Student: The site on this target, a Campylobacter ABC transporter substrate-binding protein, features a tryptophan on a helix.

The target is: KSYEAAGGGTYFDYEIKLSGGANAANFGGFRILNKEEILAQNPDVILFSNFDELTPQDFFNDKILKNVKAVKQKAVYKMPLGGDMWEPPTGESHLGWAWFSVLFSGQAHINLKDEMKKSYKLLYDYDLSGDEIAQILRFDLNGESKFYELFR

The starting 67-residue minibinder is: MKIKEGMTRKELIEEIKNSDDFKQWIKEIKDHARSKSKGKKDGGFSNIPDEVVEEFAEFFLRLYGLD

In silico complex, binder last:
């Protein structure tokens, strides 16, 4: 089974560097990786695009991948999806930087929920609810992942 | 971006707005919006209002802990 990770040299990699993180795969663009390649890279963080069918639980339950640093620490996440994607340079992509900054540091130094509400009011004239915030952040998939309690 | 001791909030915002990384990011947002529209005008981010640019810079002040 193949896996996808964002690599270096893309907008996604740029987003990670600005938020104080590093793309664990350190590749240009997206590429398909097998389990052995993921083990060799031993990433600190694994991110899935919204178009990927994989979930953090698929990694947590995998007998081979459990030895990957990101999996042992539960630093495996599905990318949020709001009114637009947070991976490419969209009008709400700055929220991805706040999201990464909190998850990578383990500190809620920026209030992501407040930033989401501000952005949606400014960009869309829309009053984002707590339930909508949880849906965008994919608490259904990310709720067991490292530091995700900081967004409650 | 060049942050110096004693800068006012207004000076910090201008420094962020003038930084290469911020300008490149703004350009990429515009380019992405234009790519999605394939040369058609869109109602979104092919032309970003100054108010939105200003708020983006203020967002980065908060993200960097400079506010």
């Amino acid at each position: 089974k193949s896996y996808e990770a964002a690599g270096g040299g893309t907008y996604f990699d740029y987003e990670i560097k600005l938020s104080g993180g590093a793309n664990a795969a350190n590749f240009g663009g997206f590429r398909i990786l097998n389990k052995e390649e993921i083990l060799a890279q031993n990433p600190d963080v694994i991110l899935f695009s919204n178009f990927d069918e994989l979930t953090p639980q698929d990694f947590f339950n995998d007998k081979i991948l459990k030895n990957v640093k990101a999996v042992k620490q539960k630093a495996v996440y599905k990318m949020p999806l709001g009114g637009d994607m947070w991976e490419p340079p969209t009008g709400e992509s700055h929220l991805g930087w706040a999201w990464f900054s909190v998850l990578f540091s383990g500190q809620a130094h920026i209030n992501l929920k407040d930033e989401m509400k501000k952005s949606y009011k400014l960009l869309y004239d829309y009053d984002l609810s707590g339930d909508e915030i949880a849906q965008i952040l994919r608490f259904d998939l990310n709720g067991e992942s490292k530091f995700y309690e900081l967004f409650r | 971006m060049k942050i110096k001791e004693g800068m006012t909030r207004k000076e910090l915002i201008e420094e962020i707005k003038n930084s290469d990384d911020f300008k490149q990011w703004i350009k990429e947002i515009k380019d992405h919006a234009r790519s999605k529209s394939k040369g058609k005008k869109d109602g979104g981010f092919s032309n970003i209002p100054d108010e939105v640019v200003e708020e983006f810079a203020e967002f980065f002040l908060r993200l960097y802990g400079l506010d």

What meets that tryptophan?

Tutor: The target's Trp97 meets the binder's Trp25, from helix 2, and Phe60 and Leu63, from helix 3. Every structure and effect here comes from computer prediction, not measurement.

Student: Which better describes the binder with Arg62 to Ile, stronger or weaker than the start?

Tutor: Much weaker, by prediction. Arg62, on helix 3, forms a salt bridge with the target's Glu115. Isoleucine cannot, which may be why no reliable binding arrangement emerges.

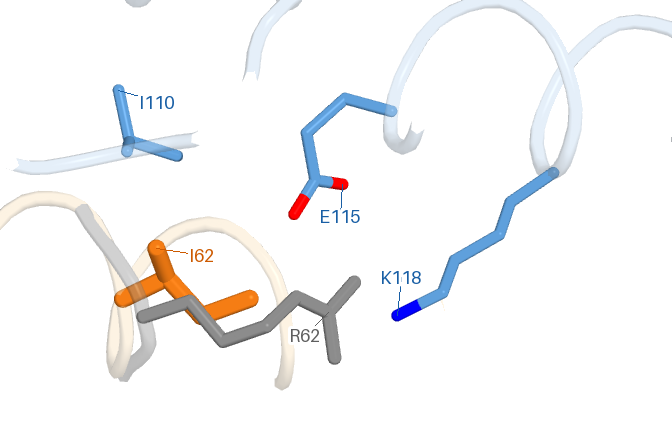
Arg62 to Ile, overlaid on the earlier pose near Glu115 and Lys118, with the old side chain gray, the new orange and target residues blue. The close-ups each come from a single predicted structure, whose polar contacts are dashed; the text goes by what most predictions agree on, which may be fewer bonds.

Student: Do Trp25 to Met, His32 to Arg and Phe60 to Val together improve or worsen binding?

Tutor: They worsen predicted binding greatly. Met25 keeps the target's Trp97 but loses Tyr11 and His94, and Val60 hardly reaches Trp97. Arg32 bridges to the target's Asp84, while the binder's Lys36 stops doing so. Losing two aromatics could be responsible, but the swaps aren't separated.

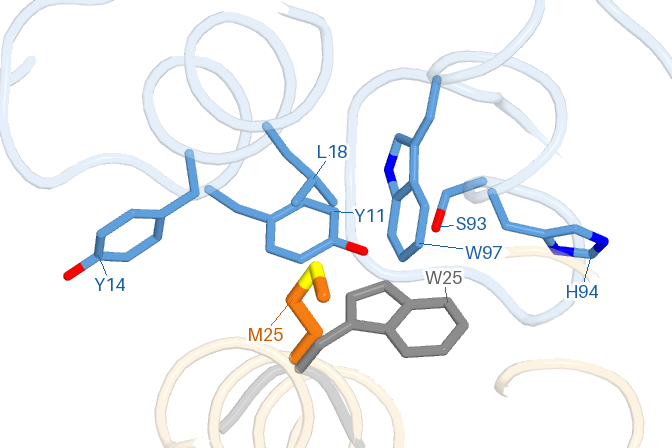
Trp25 to Met beside the target's Tyr11, His94 and Trp97.

Student: Would I regret ordering Phe22 to Trp?

Tutor: Probably; predicted binding is far worse, with no dependable pose. Phe22, on helix 2, has no steady target contact, so contacts don't explain it. Perhaps the larger ring disturbs the binder's fold.

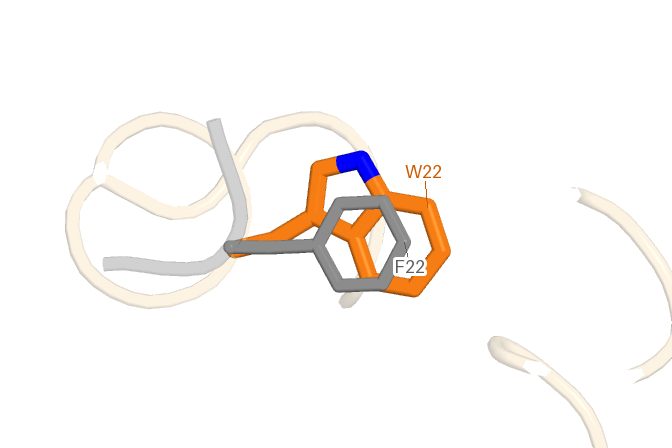
Phe22 to Trp, with no target residue close enough to draw.

Student: Is the Phe59 to Arg mutant stronger or weaker?

Tutor: Far weaker in the prediction. Phe59, on helix 3, rests against the target's His94, Ala98, Ile110 and Glu115. Arginine yields no convincing complex, plausibly because this largely nonpolar spot suits a ring better than a charge.

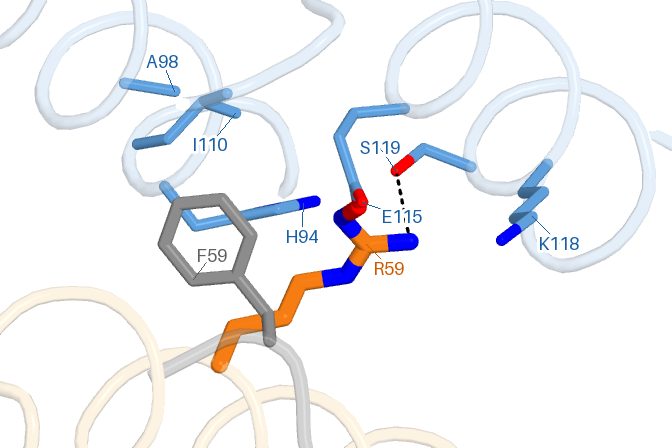
Phe59 to Arg among the target's His94, Ala98, Ile110 and Glu115.

Student: Does Phe56 to Leu bind more tightly?

Tutor: No, it is expected to bind less tightly. Phe56 spans the target's Gly91 and His94; leucine reaches only His94. Glycine has no side chain, so covering it probably takes a long, flat partner.

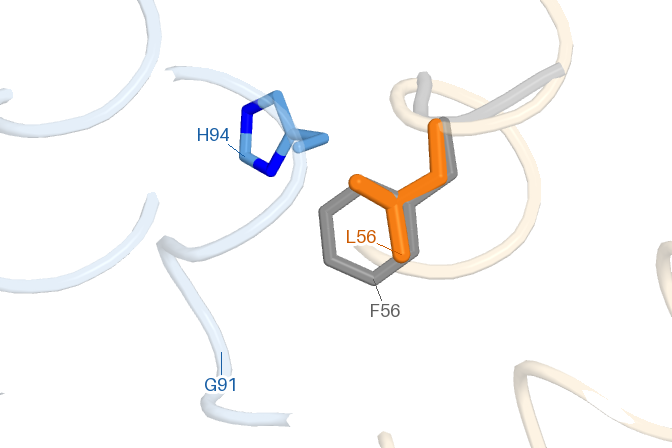
Phe56 to Leu beside the target's Gly91 and His94.

Student: Would Trp25 to Phe make the binder better?

Tutor: Probably not; it looks far worse. Phenylalanine still meets the target's His94 and Trp97 but loses both packing and a hydrogen bond with Tyr11. Tryptophan's greater size, its ring NH, or both may matter.

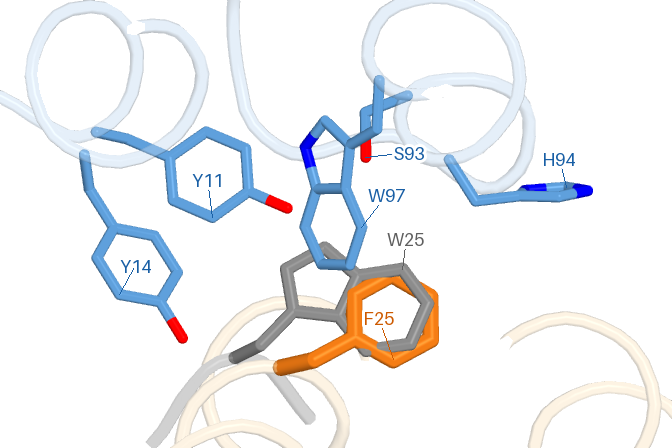
Trp25 to Phe near the target's Tyr11, His94 and Trp97.

Student: With Ile29 to His, Phe45 to Thr and Leu63 to Met, is the mutant stronger or weaker?

Tutor: Neither; it is modelled as about equivalent. His29 hydrogen-bonds to the target's Ser93 and Thr90 backbone, and Met63 adds Ala98. But Thr45 gives up the target's Gly91 and Leu123, and the binder's Lys36 loses its salt bridge. Gains and losses may cancel.

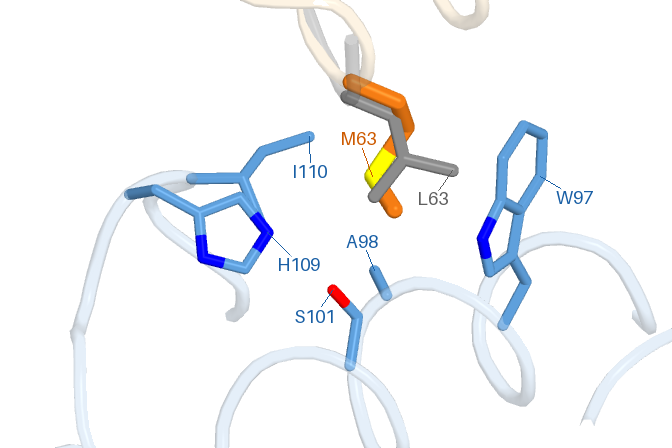
Leu63 to Met near the target's Trp97, Ala98 and Ile110.

Student: Does Phe45 to Met alone improve or worsen binding?

Tutor: It improves predicted binding, making this the best design so far. Contacts don't show why: this loop residue keeps the target's Gly91 but loses Leu123, and the binder's Trp25 loses Tyr11, so that hydrogen bond seems dispensable here. Flexible methionine may simply fit more comfortably.

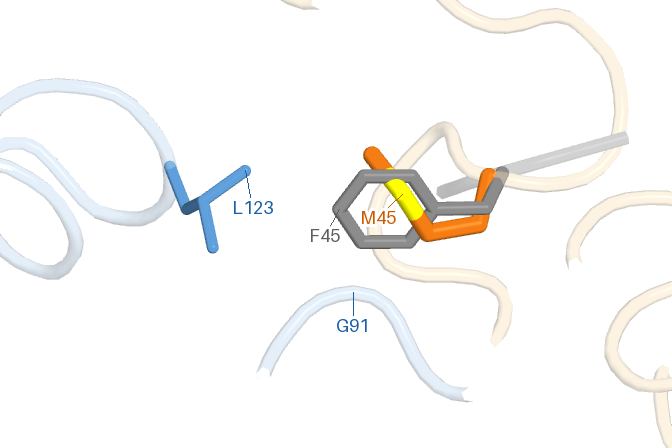
Phe45 to Met beside the target's Gly91 and Leu123.

Student: Carrying Met45 forward, would I regret Glu28 to Lys?

Tutor: Not really; predicted binding is unchanged, so Glu28 stays. Both side chains lean on the target's Pro89, suggesting that charge matters little here. The binder's Trp25 regains its hydrogen bond to Tyr11 without evident benefit.

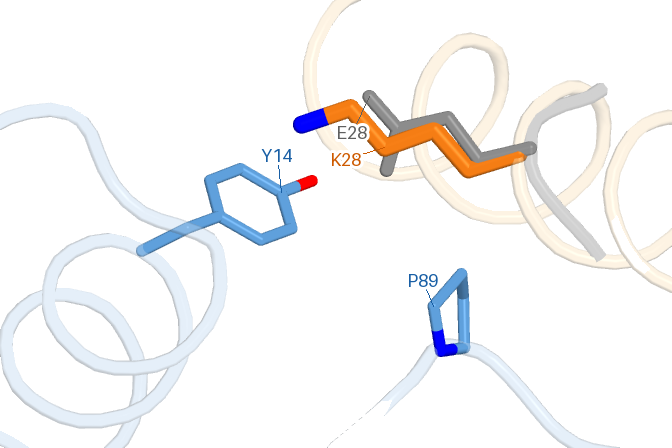
Glu28 to Lys near the target's Tyr14 and Pro89.

Student: Is a mutant with Glu55 to Leu, Phe59 to Leu and Leu63 to Arg stronger or weaker than the best design so far?

Tutor: Much weaker, as computed, with no trustworthy pose. It removes a like charge near the target's Glu115, but also drops the ring at 59 and charges a position that touched the target's Ile110. Either could hurt; neither is isolated.

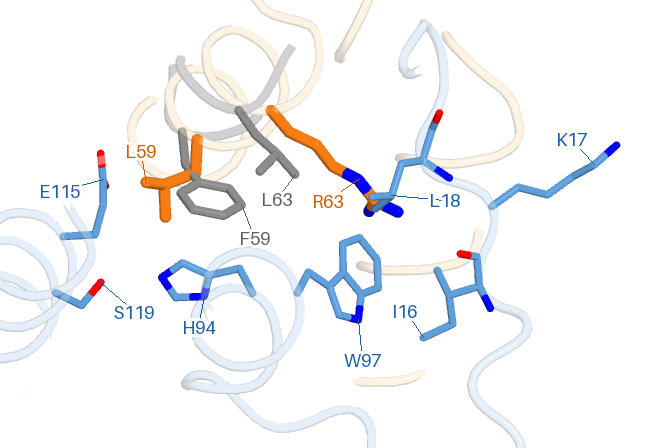
Leu63 to Arg and Phe59 to Leu, overlaid on the earlier pose near the target's Leu18, His94 and Trp97.

Student: Do Asp21 to Glu, Phe60 to Trp and Leu63 to Phe give tighter binding?

Tutor: Yes, tighter by prediction, and all three join the best design so far. Phe63 reaches the target's Leu18 and Trp97 as well as Ile110, Trp60 stays against Trp97, and Glu21 makes no lasting contact. The binder's Phe59 also gains Trp97. Fuller aromatic packing is a plausible cause, though no single swap can take credit.

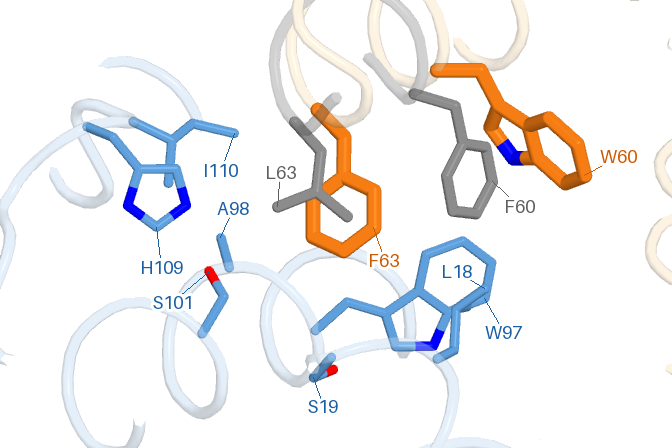
Leu63 to Phe and Phe60 to Trp around the target's Leu18, Trp97 and Ile110.

Student: Would adding His32 to Arg, Val52 to Met and Phe56 to Ser make it better?

Tutor: Probably not; it looks much worse. Arg32 and Met52 keep their predecessors' partners, but Ser56 loses the target's Gly91 and His94, and the binder's Lys36 loses Asp84. Given the leucine result, I suspect position 56, without proof.

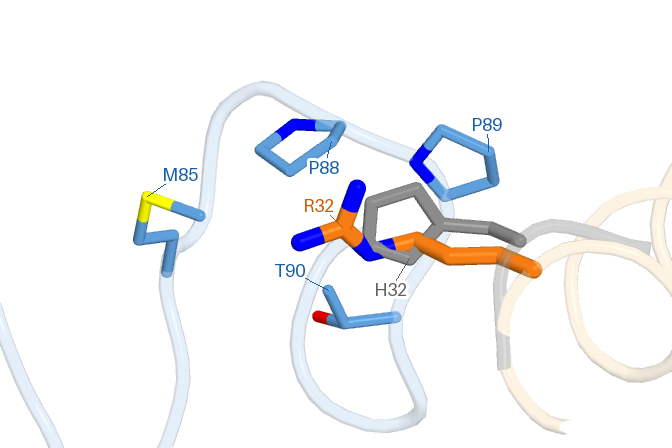
His32 to Arg beside the target's Pro88, Pro89 and Thr90.

Student: Which describes Lys40 to Leu, Val52 to Leu and Glu55 to Asp together, stronger or weaker?

Tutor: Far weaker, the prediction says. Position 40, in the loop, touches nothing steadily either way. Leu52 and Asp55 keep their packing on the target's Leu122, yet the binder's Phe56 comes off Gly91. Extra bulk at 52 might shift helix 3, but the cause is unresolved.

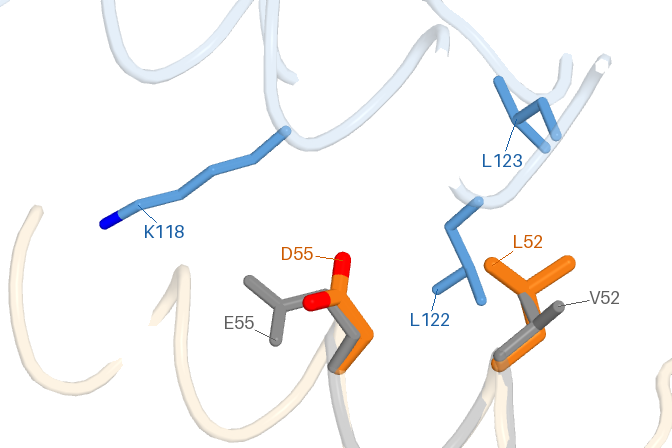
Val52 to Leu and Glu55 to Asp near the target's Lys118, Leu122 and Leu123.

Student: Does His32 to Phe improve or worsen binding?

Tutor: Neither; it looks neutral in the prediction, so His32 stays. Both rings cover the target's Pro88, Pro89 and Thr90, suggesting that this loop needs surface contact more than histidine's polarity.

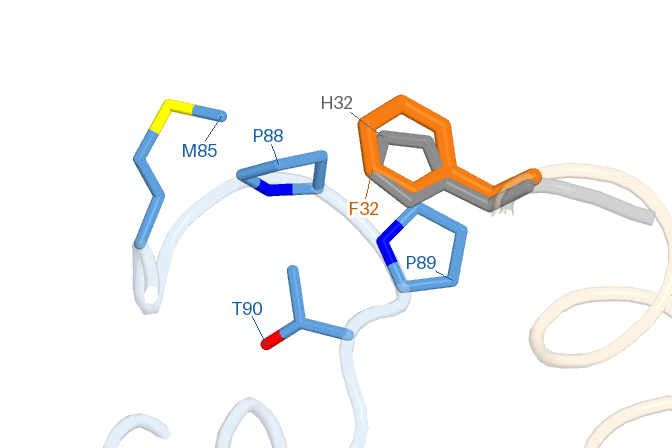
His32 to Phe against the target's Pro88, Pro89 and Thr90.

Student: Would I regret Met45 to Ile?

Tutor: Probably; binding is expected to fall. In the best design so far, Met45 touches the target's Gly91 and Leu123. Isoleucine holds neither, perhaps because it is shorter and branches near the backbone.

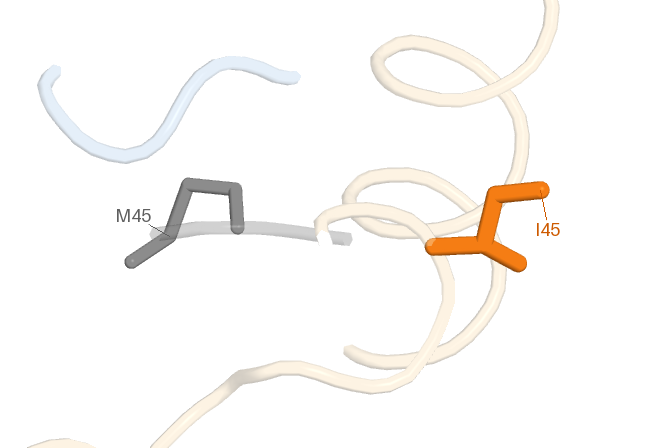
Met45 to Ile, with the old binder overlaid on the new pose and no target residue close enough to draw.

Student: Is the mutant with Gly43 to Ala, Met45 to Phe and Phe56 to Leu stronger or weaker?

Tutor: Weaker, as modelled. Ala43 stays off the target, and Phe45 keeps methionine's partners. Leu56 again misses the target's Gly91, and the binder's Glu51 loses Leu122. This fits the earlier single swaps at 45 and 56.

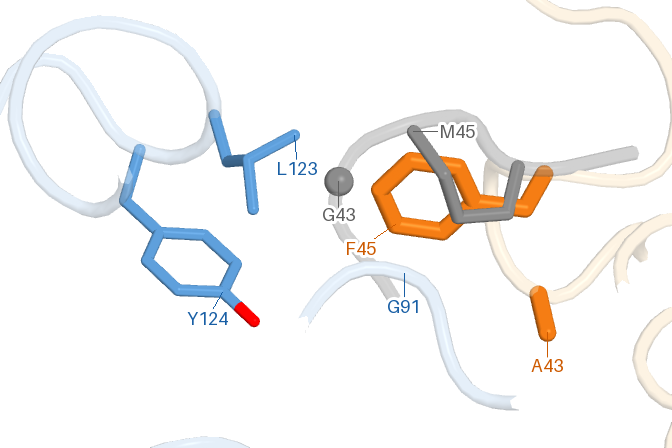
Met45 to Phe and Gly43 to Ala near the target's Gly91 and Leu123.

Student: Does Glu28 to Met bind more tightly?

Tutor: No, about as tightly by prediction, so it isn't kept. Methionine retains the target's Pro89 and adds Tyr11, but an extra contact need not bring a gain.

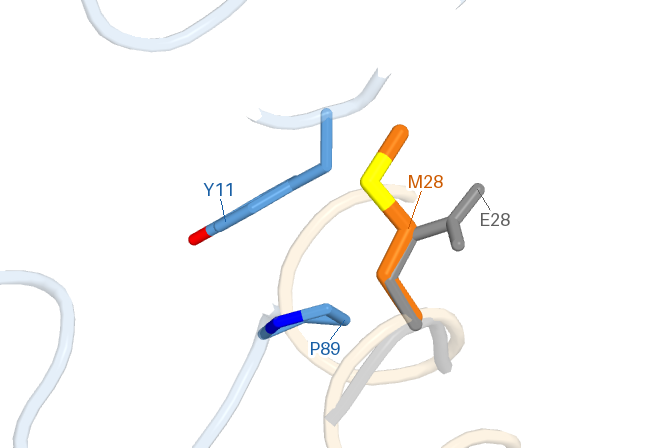
Glu28 to Met near the target's Tyr11 and Pro89.

Student: Would Lys41 to Tyr, Asp42 to Arg and Val52 to Gln make the binder better?

Tutor: Probably not; it looks far worse. The two loop positions have no steady target contact before or after. Gln52 keeps the target's Leu122 but loses Leu123, and the binder's Phe56 loses Gly91. A polar amide may suit those leucines poorly, though the loop swaps could contribute.

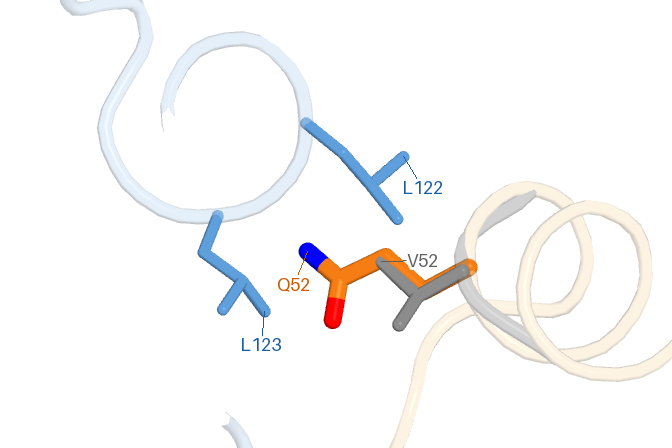
Val52 to Gln beside the target's Leu122 and Leu123.

Student: Which design is best overall?

Tutor: The one with Asp21 to Glu, Phe45 to Met, Phe60 to Trp and Leu63 to Phe, confidently modelled and predicted to bind far better than the start.

Its sequence is: MKIKEGMTRKELIEEIKNSDEFKQWIKEIKDHARSKSKGKKDGGMSNIPDEVVEEFAEFWLRFYGLD

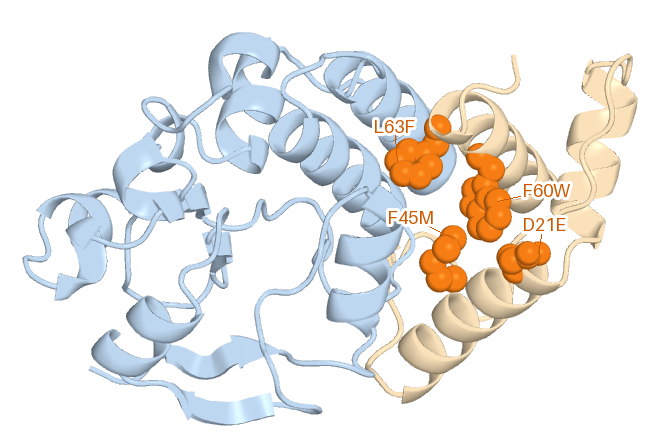
The final complex, with the target pale blue, the binder pale orange and side chains that differ from the start as orange spheres.

Student: So what does this target want?

Tutor: The predictions favor aromatics around its His94, Trp97 and Ile110: the binder's Trp25, Phe56 and Phe59, plus Trp60 and Phe63, tested only as part of a set. They favor Arg62 opposite the target's Glu115, and methionine at 45 over phenylalanine or isoleucine. Binder position 28 tolerates varied side chains, and 32 accepts either ring tried.

They argue against shrinking 25 or 56, putting arginine at 59, or enlarging Phe22. Val52, against the target's two leucines, is safest left alone, although its replacements always came with other swaps.